# Mutating a nanobody against the regulator AnsR

The target was the putative HTH-type transcriptional regulator AnsR from Brochothrix, possibly a single domain of it.

Target sequence: MEILKSLRQTTKLRQVDIANALGIARTTYAMYETGQRTPDKDMLMKLASFFEVSVDYLIGYESTPIEMSHLAENDLLDWYRLLPEADPADLQKLKKIWDIIKED

Starting nanobody, numbered sequentially along the chain: QVQLQESGGGLVQAGGSLRLSCAASGTSSSISNSGWYRQAPGKERELVAGIFNGIGTNYADSVKGRFTISRDNAKNTVYLQMNSLKPEDTAVYYCAVTLKGGGRPGGATYYWGQGTQVTVSS

Co-folded model of the target and the binder:
């Protein structure tokens, strides 16, 4: 899974650091990155938790809930998906701006 | 500005104990992943102990049974209790954490402390 290498590089951790965190051999983790070994379901969940991403992100599966389809159609879905992880102070500023806009 | 303040290092006799602390400040976010790493002169950095979201707690084999990692979420502080210290434990110890909601799309950012020296004399 080449996505694992990109995620690791963002953390600036070495393969051995991640392997130790997962309780596996460094060579096993290296095989996950190269695709020589496929993580099972439980290992995918651990990898997703460790990197703080969804399993869908790891496997390259994109899923848009029906109630959010209008966000995708208006090119807002990526922006919307950032909000739960944003700094609460920034979210409060955005809410104040939103409240002003909606008063009209 | 997220800042990690490490403390509790110093000089100790073999067989002694130290407790390292790492306090995260400059954020209202809670710690998610947390760990202690060490680097001795001329050696590569190694993970000593970590509390990893969705995985649990893990220790390097060389410290199992002697070191205990813990976390106080109310104080945003990570601890490493080091007992039965050996000269081989001499290193600079670094705290590293991720913060809930502080990551970028595609993964969480690691914040690193400045390091605290632990020296174990024979």
């Amino acid at each position: 899974m080449e996505i694992l290498k990109s995620l690791r590089q963002t953390t600036k951790l070495r393969q051995v650091d991640i392997a130790n965190a997962l309780g596996i051999a460094r060579t096993t983790y290296a095989m996950y990155e190269t695709g020589q070994r496929t993580p099972d379901k439980d290992m995918l969940m651990k990898l997703a938790s460790f990197f703080e991403v969804s399993v869908d992100y790891l496997i390259g599966y994109e899923s848009t809930p029906i109630e959010m389809s209008h966000l995708a159609e208006n090119d807002l879905l990526d922006w919307y998906r950032l909000l739960p992880e944003a700094d609460p102070a920034d979210l409060q500023k955005l809410k104040k701006i939103w409240d002003i806009i909606k008063e009209d | 500005q997220v800042q990690l303040q490490e403390s509790g290092g110093g000089l100790v006799q073999a067989g002694g104990s130290l407790r390292l602390s790492c306090a995260a400040s400059g954020t209202s976010s809670s710690i998610s992943n947390s760990g202690w790493y060490r680097q001795a002169p001329g050696k590569e950095r190694e993970l000593v102990a970590g509390i990893f979201n969705g995985i649990g707690t893990n220790y390097a084999d060389s410290v199992k049974g002697r070191f205990t990692i813990s976390r106080d979420n109310a104080k945003n502080t990570v601890y490493l209790q080091m007992n039965s210290l050996k000269p081989e434990d001499t290193a600079v110890y670094y705290c590293a954490v991720t913060l809930k909601g502080g990551g970028r799309p595609g993964g969480a950012t690691y914040y690193w402390g400045q390091g605290t020296q632990v020296t174990v004399s024979s």

All structures and effects described here were computed, and none was confirmed by experiment.

Trial 1. G101D + G106D placed two acidic residues in the nanobody's CDR3, where G101 had no stable contact and G106 grazed target L7 and Y57. Predicted binding was essentially unchanged, and the starting design remained the running best. D101 found no partner and D106 only brushed target L7, V53 and Y57, so neither charge seemed to have much to do.

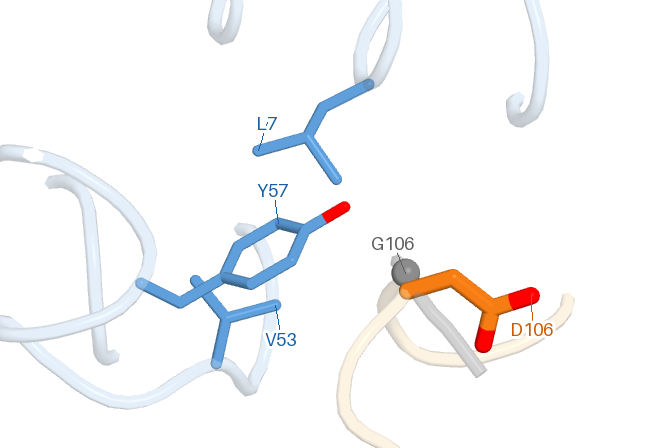
G106D near target L7, V53 and Y57, with the old side chain in gray, the new one in orange and target residues in blue. The close-ups each come from a single predicted structure, whose polar contacts are dashed; the description keeps to bonds found in a majority of the models.

Trial 2. S32Y + N33W altered CDR1, where S32 hydrogen-bonded to target E52 and N33 to the backbone of target F50. The pair was predicted to impair binding severely. No reliable pose emerged, perhaps because bulky rings could not reproduce the close hydrogen bonds of short polar side chains.

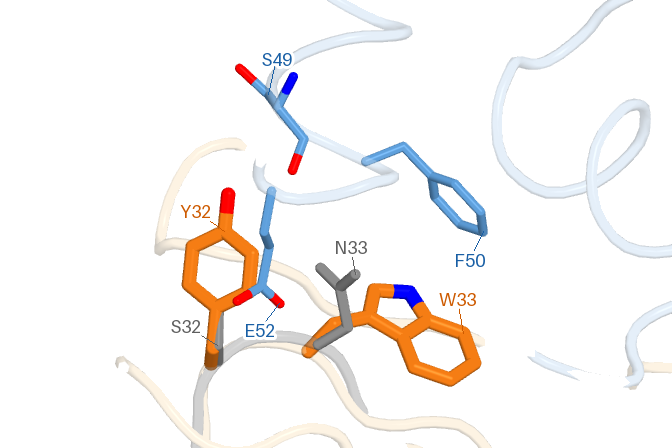
S32Y + N33W with target S49, F50 and E52.

Trial 3. N58R + Y110H changed a CDR2 asparagine that hydrogen-bonded to the backbone of target A21 and a CDR3 tyrosine that lay against target T11 and L13. Predicted binding improved, making this the running best. R58 bonded to the backbone of target N20 and packed on A21, while H110 kept only the T11 contact. Elsewhere, binder N33 settled against target F50, binder I55 reached target A21, and binder N53 bonded to the backbone of target S49, although binder T98 lost its bond to target E52. A closer fit of CDR2 may explain the gain, but neither mutation was tested alone.

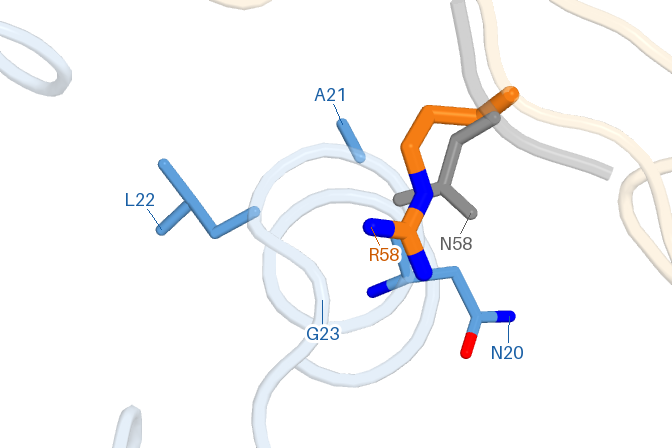
N58R with target N20, A21, L22 and G23.

Trial 4. N33L + N53K replaced the asparagines that hydrogen-bonded to the backbones of target F50 and S49, respectively. A large impairment of binding was predicted, and the nanobody could not be placed with confidence. Leucine cannot form a side-chain hydrogen bond, and lysine may have been too long to make the original one.

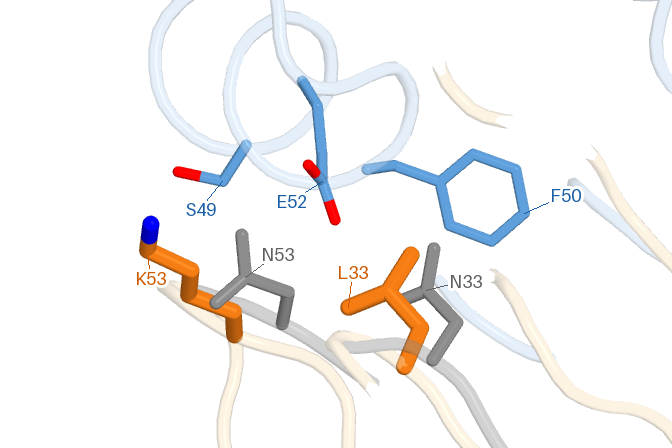
N33L + N53K with target S49, F50 and E52.

Trial 5. I55V + R58N shortened two CDR2 residues: I55 had rested on target A21, L22, K46 and F50, and R58 on target N20 and A21. Together they were predicted to impair binding. V55 retained only L22 and K46, and N58 kept the backbone bond to N20 without packing on A21. The loss of nonpolar contact was the likely cost.

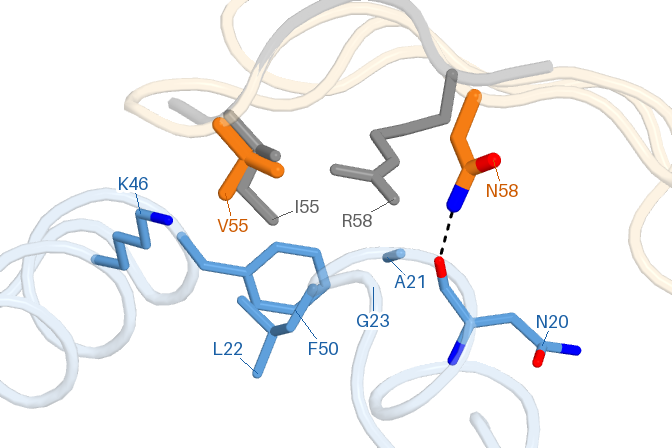
I55V + R58N with target N20, A21, L22, K46 and F50.

Trial 6. I55V + G106N paired the same shortening of I55 with a change at a CDR3 glycine that skimmed target L7. This too was predicted to impair binding. N106 packed against target Y57, but V55 held only target K46. Both valine variants lost contact with target A21 and F50, suggesting that isoleucine's extra carbon mattered, though I55V was never isolated.

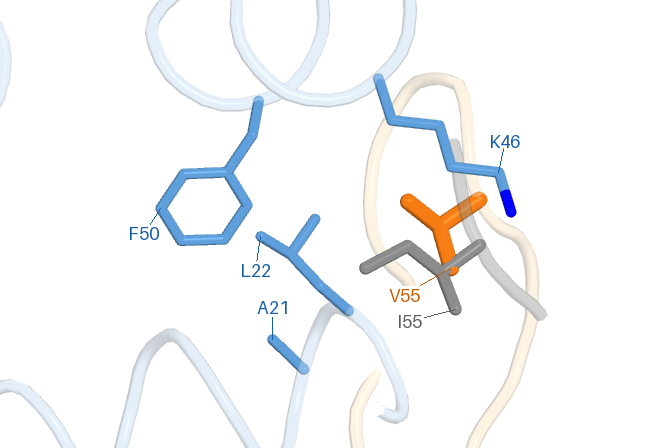
I55V with target A21, L22, K46 and F50.

Trial 7. R58G + K100T + A108G + T109F removed the arginine lying on target N20 and A21 and altered CDR3, where K100 grazed target E52, A108 packed against it and T109 had no lasting partner. Predicted binding was greatly impaired, with no dependable pose. The two glycines gave up side-chain contacts and added flexibility, either of which could have contributed.

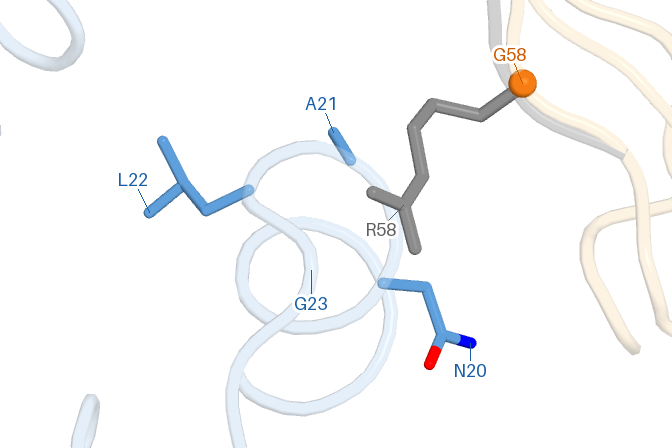
R58G with target N20, A21, L22 and G23.

Trial 8. N33R + T98L + K100M + H110R changed the binder's hydrogen bond donor to target F50, two CDR3 residues at the edge of target E52, and the histidine on target T11. The set was predicted to impair binding sharply. Without a trustworthy pose the cause stayed unclear, although the loss of N33 was shared with trials 2 and 4.

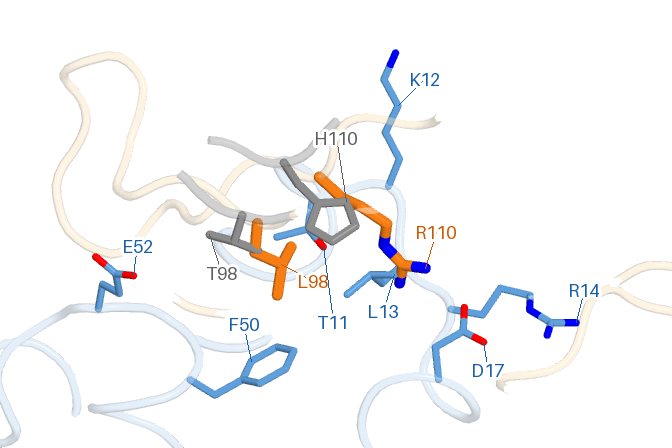
T98L + H110R with target T11, L13, F50 and E52.

Trial 9. N33Y + N53Y + R58K + A108P replaced the residues bonded to the backbones of target F50, S49 and N20, along with the alanine against target E52. Binding was predicted to be much impaired, and no clear pose was found. The tyrosines may have crowded the target backbone, while proline could have distorted CDR3.

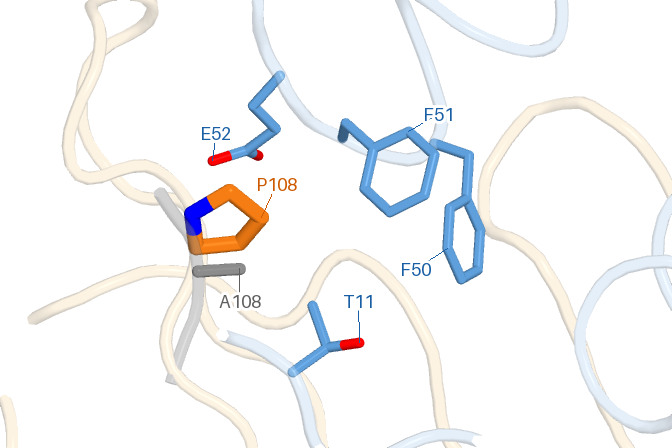
A108P with target T11, F50, F51 and E52.

Trial 10. F52A + G54K altered CDR2, where F52 packed against target A21 and F50 and G54 lightly touched target K46 and S49. The prediction was a severe impairment of binding, with the pose unresolved. Removing the ring probably left a nonpolar gap, and the new lysine may have been repelled by target K46.

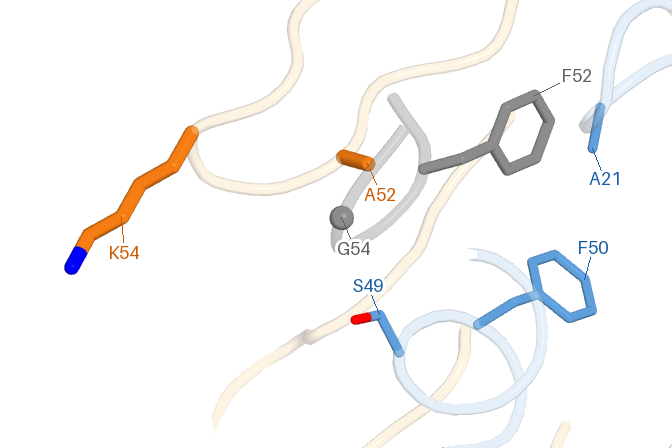
F52A + G54K with target A21, S49 and F50.

Trial 11. N53R + I55T changed the asparagine bonded to target S49 and the isoleucine spanning target A21, L22, K46 and F50. The pair was predicted to impair binding, and its pose was uncertain. Threonine, like valine, is smaller than isoleucine and may have covered this patch poorly, while arginine may have overshot S49.

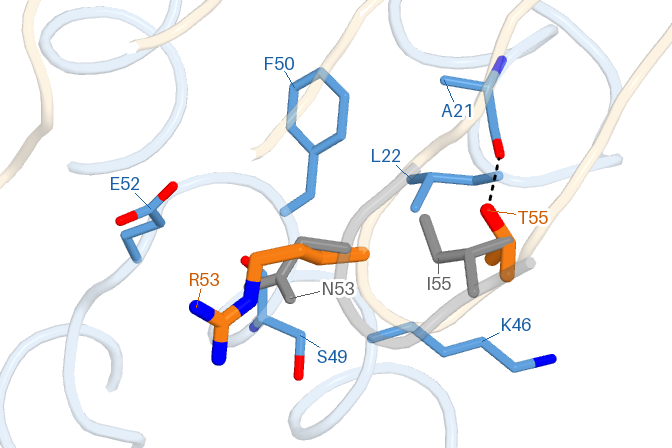
N53R + I55T with target A21, L22, K46, S49 and F50.

Trial 12. S32K + F52Q + R58T + G107N replaced the binder's serine on target E52, its phenylalanine on target A21 and F50, its arginine on target N20 and A21, and a CDR3 glycine grazing target F51 and V53. These mutations were predicted to impair binding heavily. No convincing pose formed; losing the aromatic ring was one plausible cause among several.

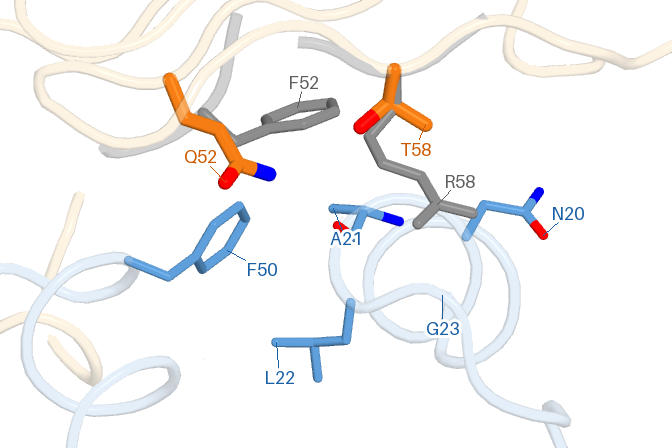
F52Q + R58T with target N20, A21, L22 and F50.

Trial 13. F52N + N53V + K100R + H110Y changed the CDR2 residues on target A21, F50 and S49, the lysine near target E52, and the histidine on target T11. Predicted binding was impaired, and the pose could not be settled. The starting design had accommodated Y110, so suspicion fell more on the lost ring and hydrogen bond in CDR2.

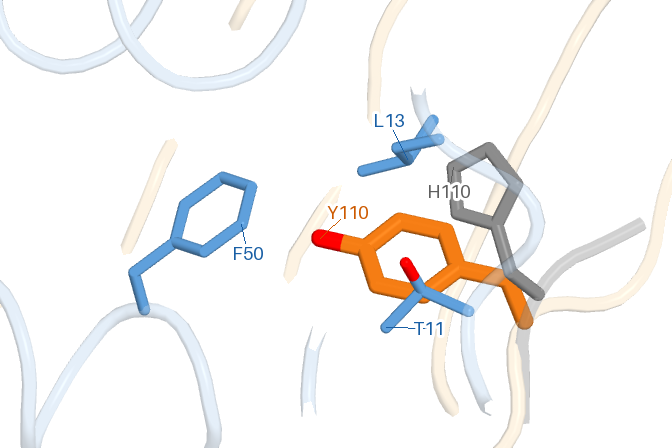
H110Y with target T11, L13 and F50.

Trial 14. S32R + A108S altered two neighbors of target E52, the serine that hydrogen-bonded to it and the alanine that packed against it. The combination was predicted to impair binding. Yet R32 formed a salt bridge with E52, S108 and binder T98 hydrogen-bonded to it, and S108 made a main-chain bond with target F51. Meanwhile, binder N33 and I55 lost their packing on target F50 and A21, respectively, and binder N53 bonded differently to target S49. The added polar contacts, which must compete with water, apparently did not repay those losses.

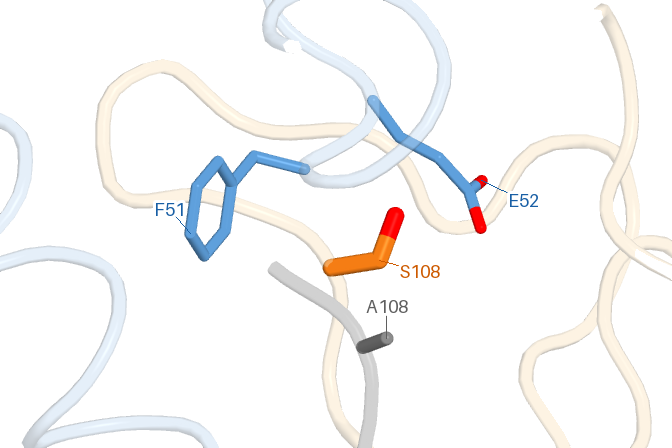
A108S with target F51 and E52.

Trial 15. K100R + A108I + T109V + H110F reworked CDR3, where K100 grazed target E52, A108 packed against it, T109 lacked a steady partner and H110 rested on target T11. The set was predicted to improve binding greatly and became the running best. The pose shifted, and framework Y37 of the binder left target D17. I108 now packed against target T11, F50, F51 and E52, and F110 against target T11, L13 and F50. R100 only brushed target E52, D87 and P88, and V109 target T10. Burial of nonpolar surface by I108 and F110 was the likeliest reason, although no mutation was isolated.

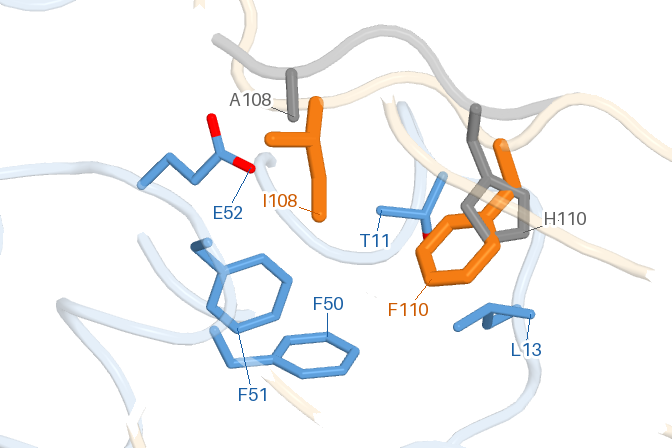
A108I + H110F with target T11, L13, F50, F51 and E52.

Trial 16. T98Y + R104F put aromatic rings at CDR3 positions that had lightly touched target E52 and E85, respectively. A strong impairment of binding was predicted, with no credible pose. The weak original contacts did not explain this, though tyrosine may have crowded the neighboring interface.

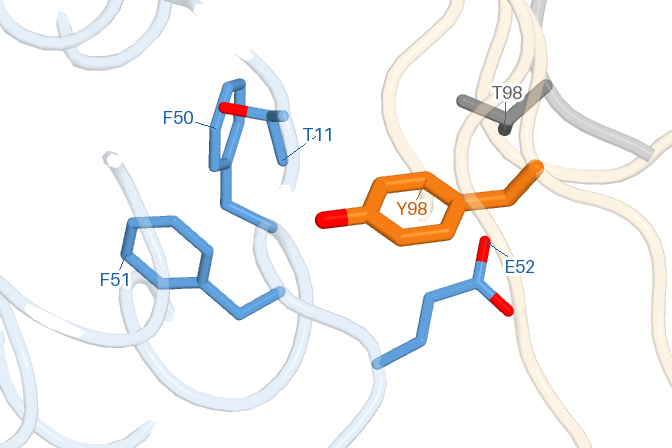
T98Y with target T11, F50, F51 and E52.

Trial 17. T27V + G107S changed a CDR1 threonine with no stable contact and a CDR3 glycine skimming target L7 and T10. The pair was predicted to impair binding. V27 remained free and S107 grazed the same residues, while binder T98 gained a hydrogen bond to target E52 and the backbone of binder I108 gained one to target T10. These contacts did not account for the result.

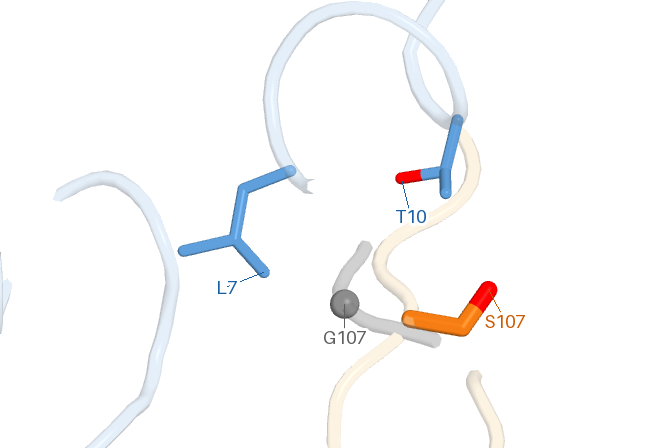
G107S with target L7 and T10.

Trial 18. F52M + N53K replaced the CDR2 ring on target A21 and F50 and the asparagine bonded to target S49. Binding was predicted to be severely impaired, and no firm pose was obtained. Methionine is nonpolar but may have been a poor substitute for a flat ring; N53K, also present in trial 4, could equally have been responsible.

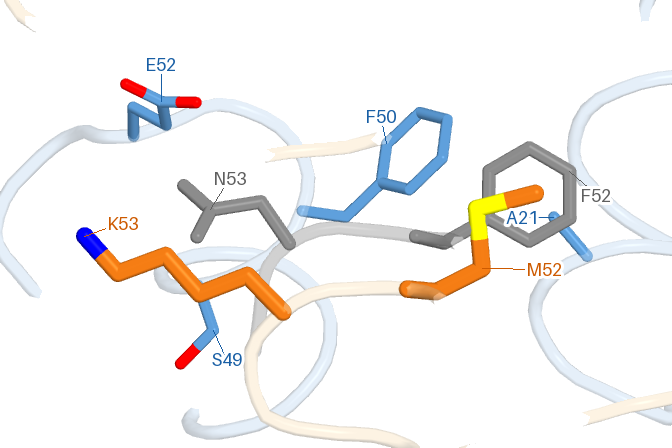
F52M + N53K with target A21, S49, F50 and E52.

The best design overall came from trial 15 and differed from the start by N58R + K100R + A108I + T109V + Y110F. It was predicted to bind far better than the starting nanobody, with moderate confidence in the modelled interface.

Final sequence: QVQLQESGGGLVQAGGSLRLSCAASGTSSSISNSGWYRQAPGKERELVAGIFNGIGTRYADSVKGRFTISRDNAKNTVYLQMNSLKPEDTAVYYCAVTLRGGGRPGGIVFYWGQGTQVTVSS

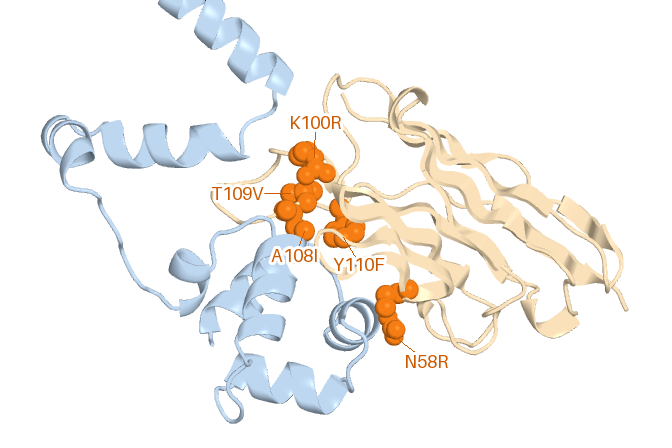
The final complex, with the target in pale blue, the nanobody in pale orange and the side chains that differ from the start as orange spheres.

The predictions favored a binder that surrounded target F50 with sizeable nonpolar side chains: F52 and I55 from CDR2, which also covered target A21, and I108 and F110 from CDR3, which also covered target T11. Around this core they favored short polar residues, with binder S32 bonded to target E52 and binder N33 and N53 to the backbones of target F50 and S49, plus the longer R58 reaching the backbone of target N20. The binder's framework residues E44 and R45 formed salt bridges with target R14 and D17, while its S29, L47 and P105 met target D87, N20 and L82; none of these was varied.

The predictions disfavored variants that shrank I55, replaced F52, N33 or N53, enlarged S32, or traded packing for polar contacts around target E52. Because every trial combined mutations, these preferences applied more firmly to groups of residues than to any single position.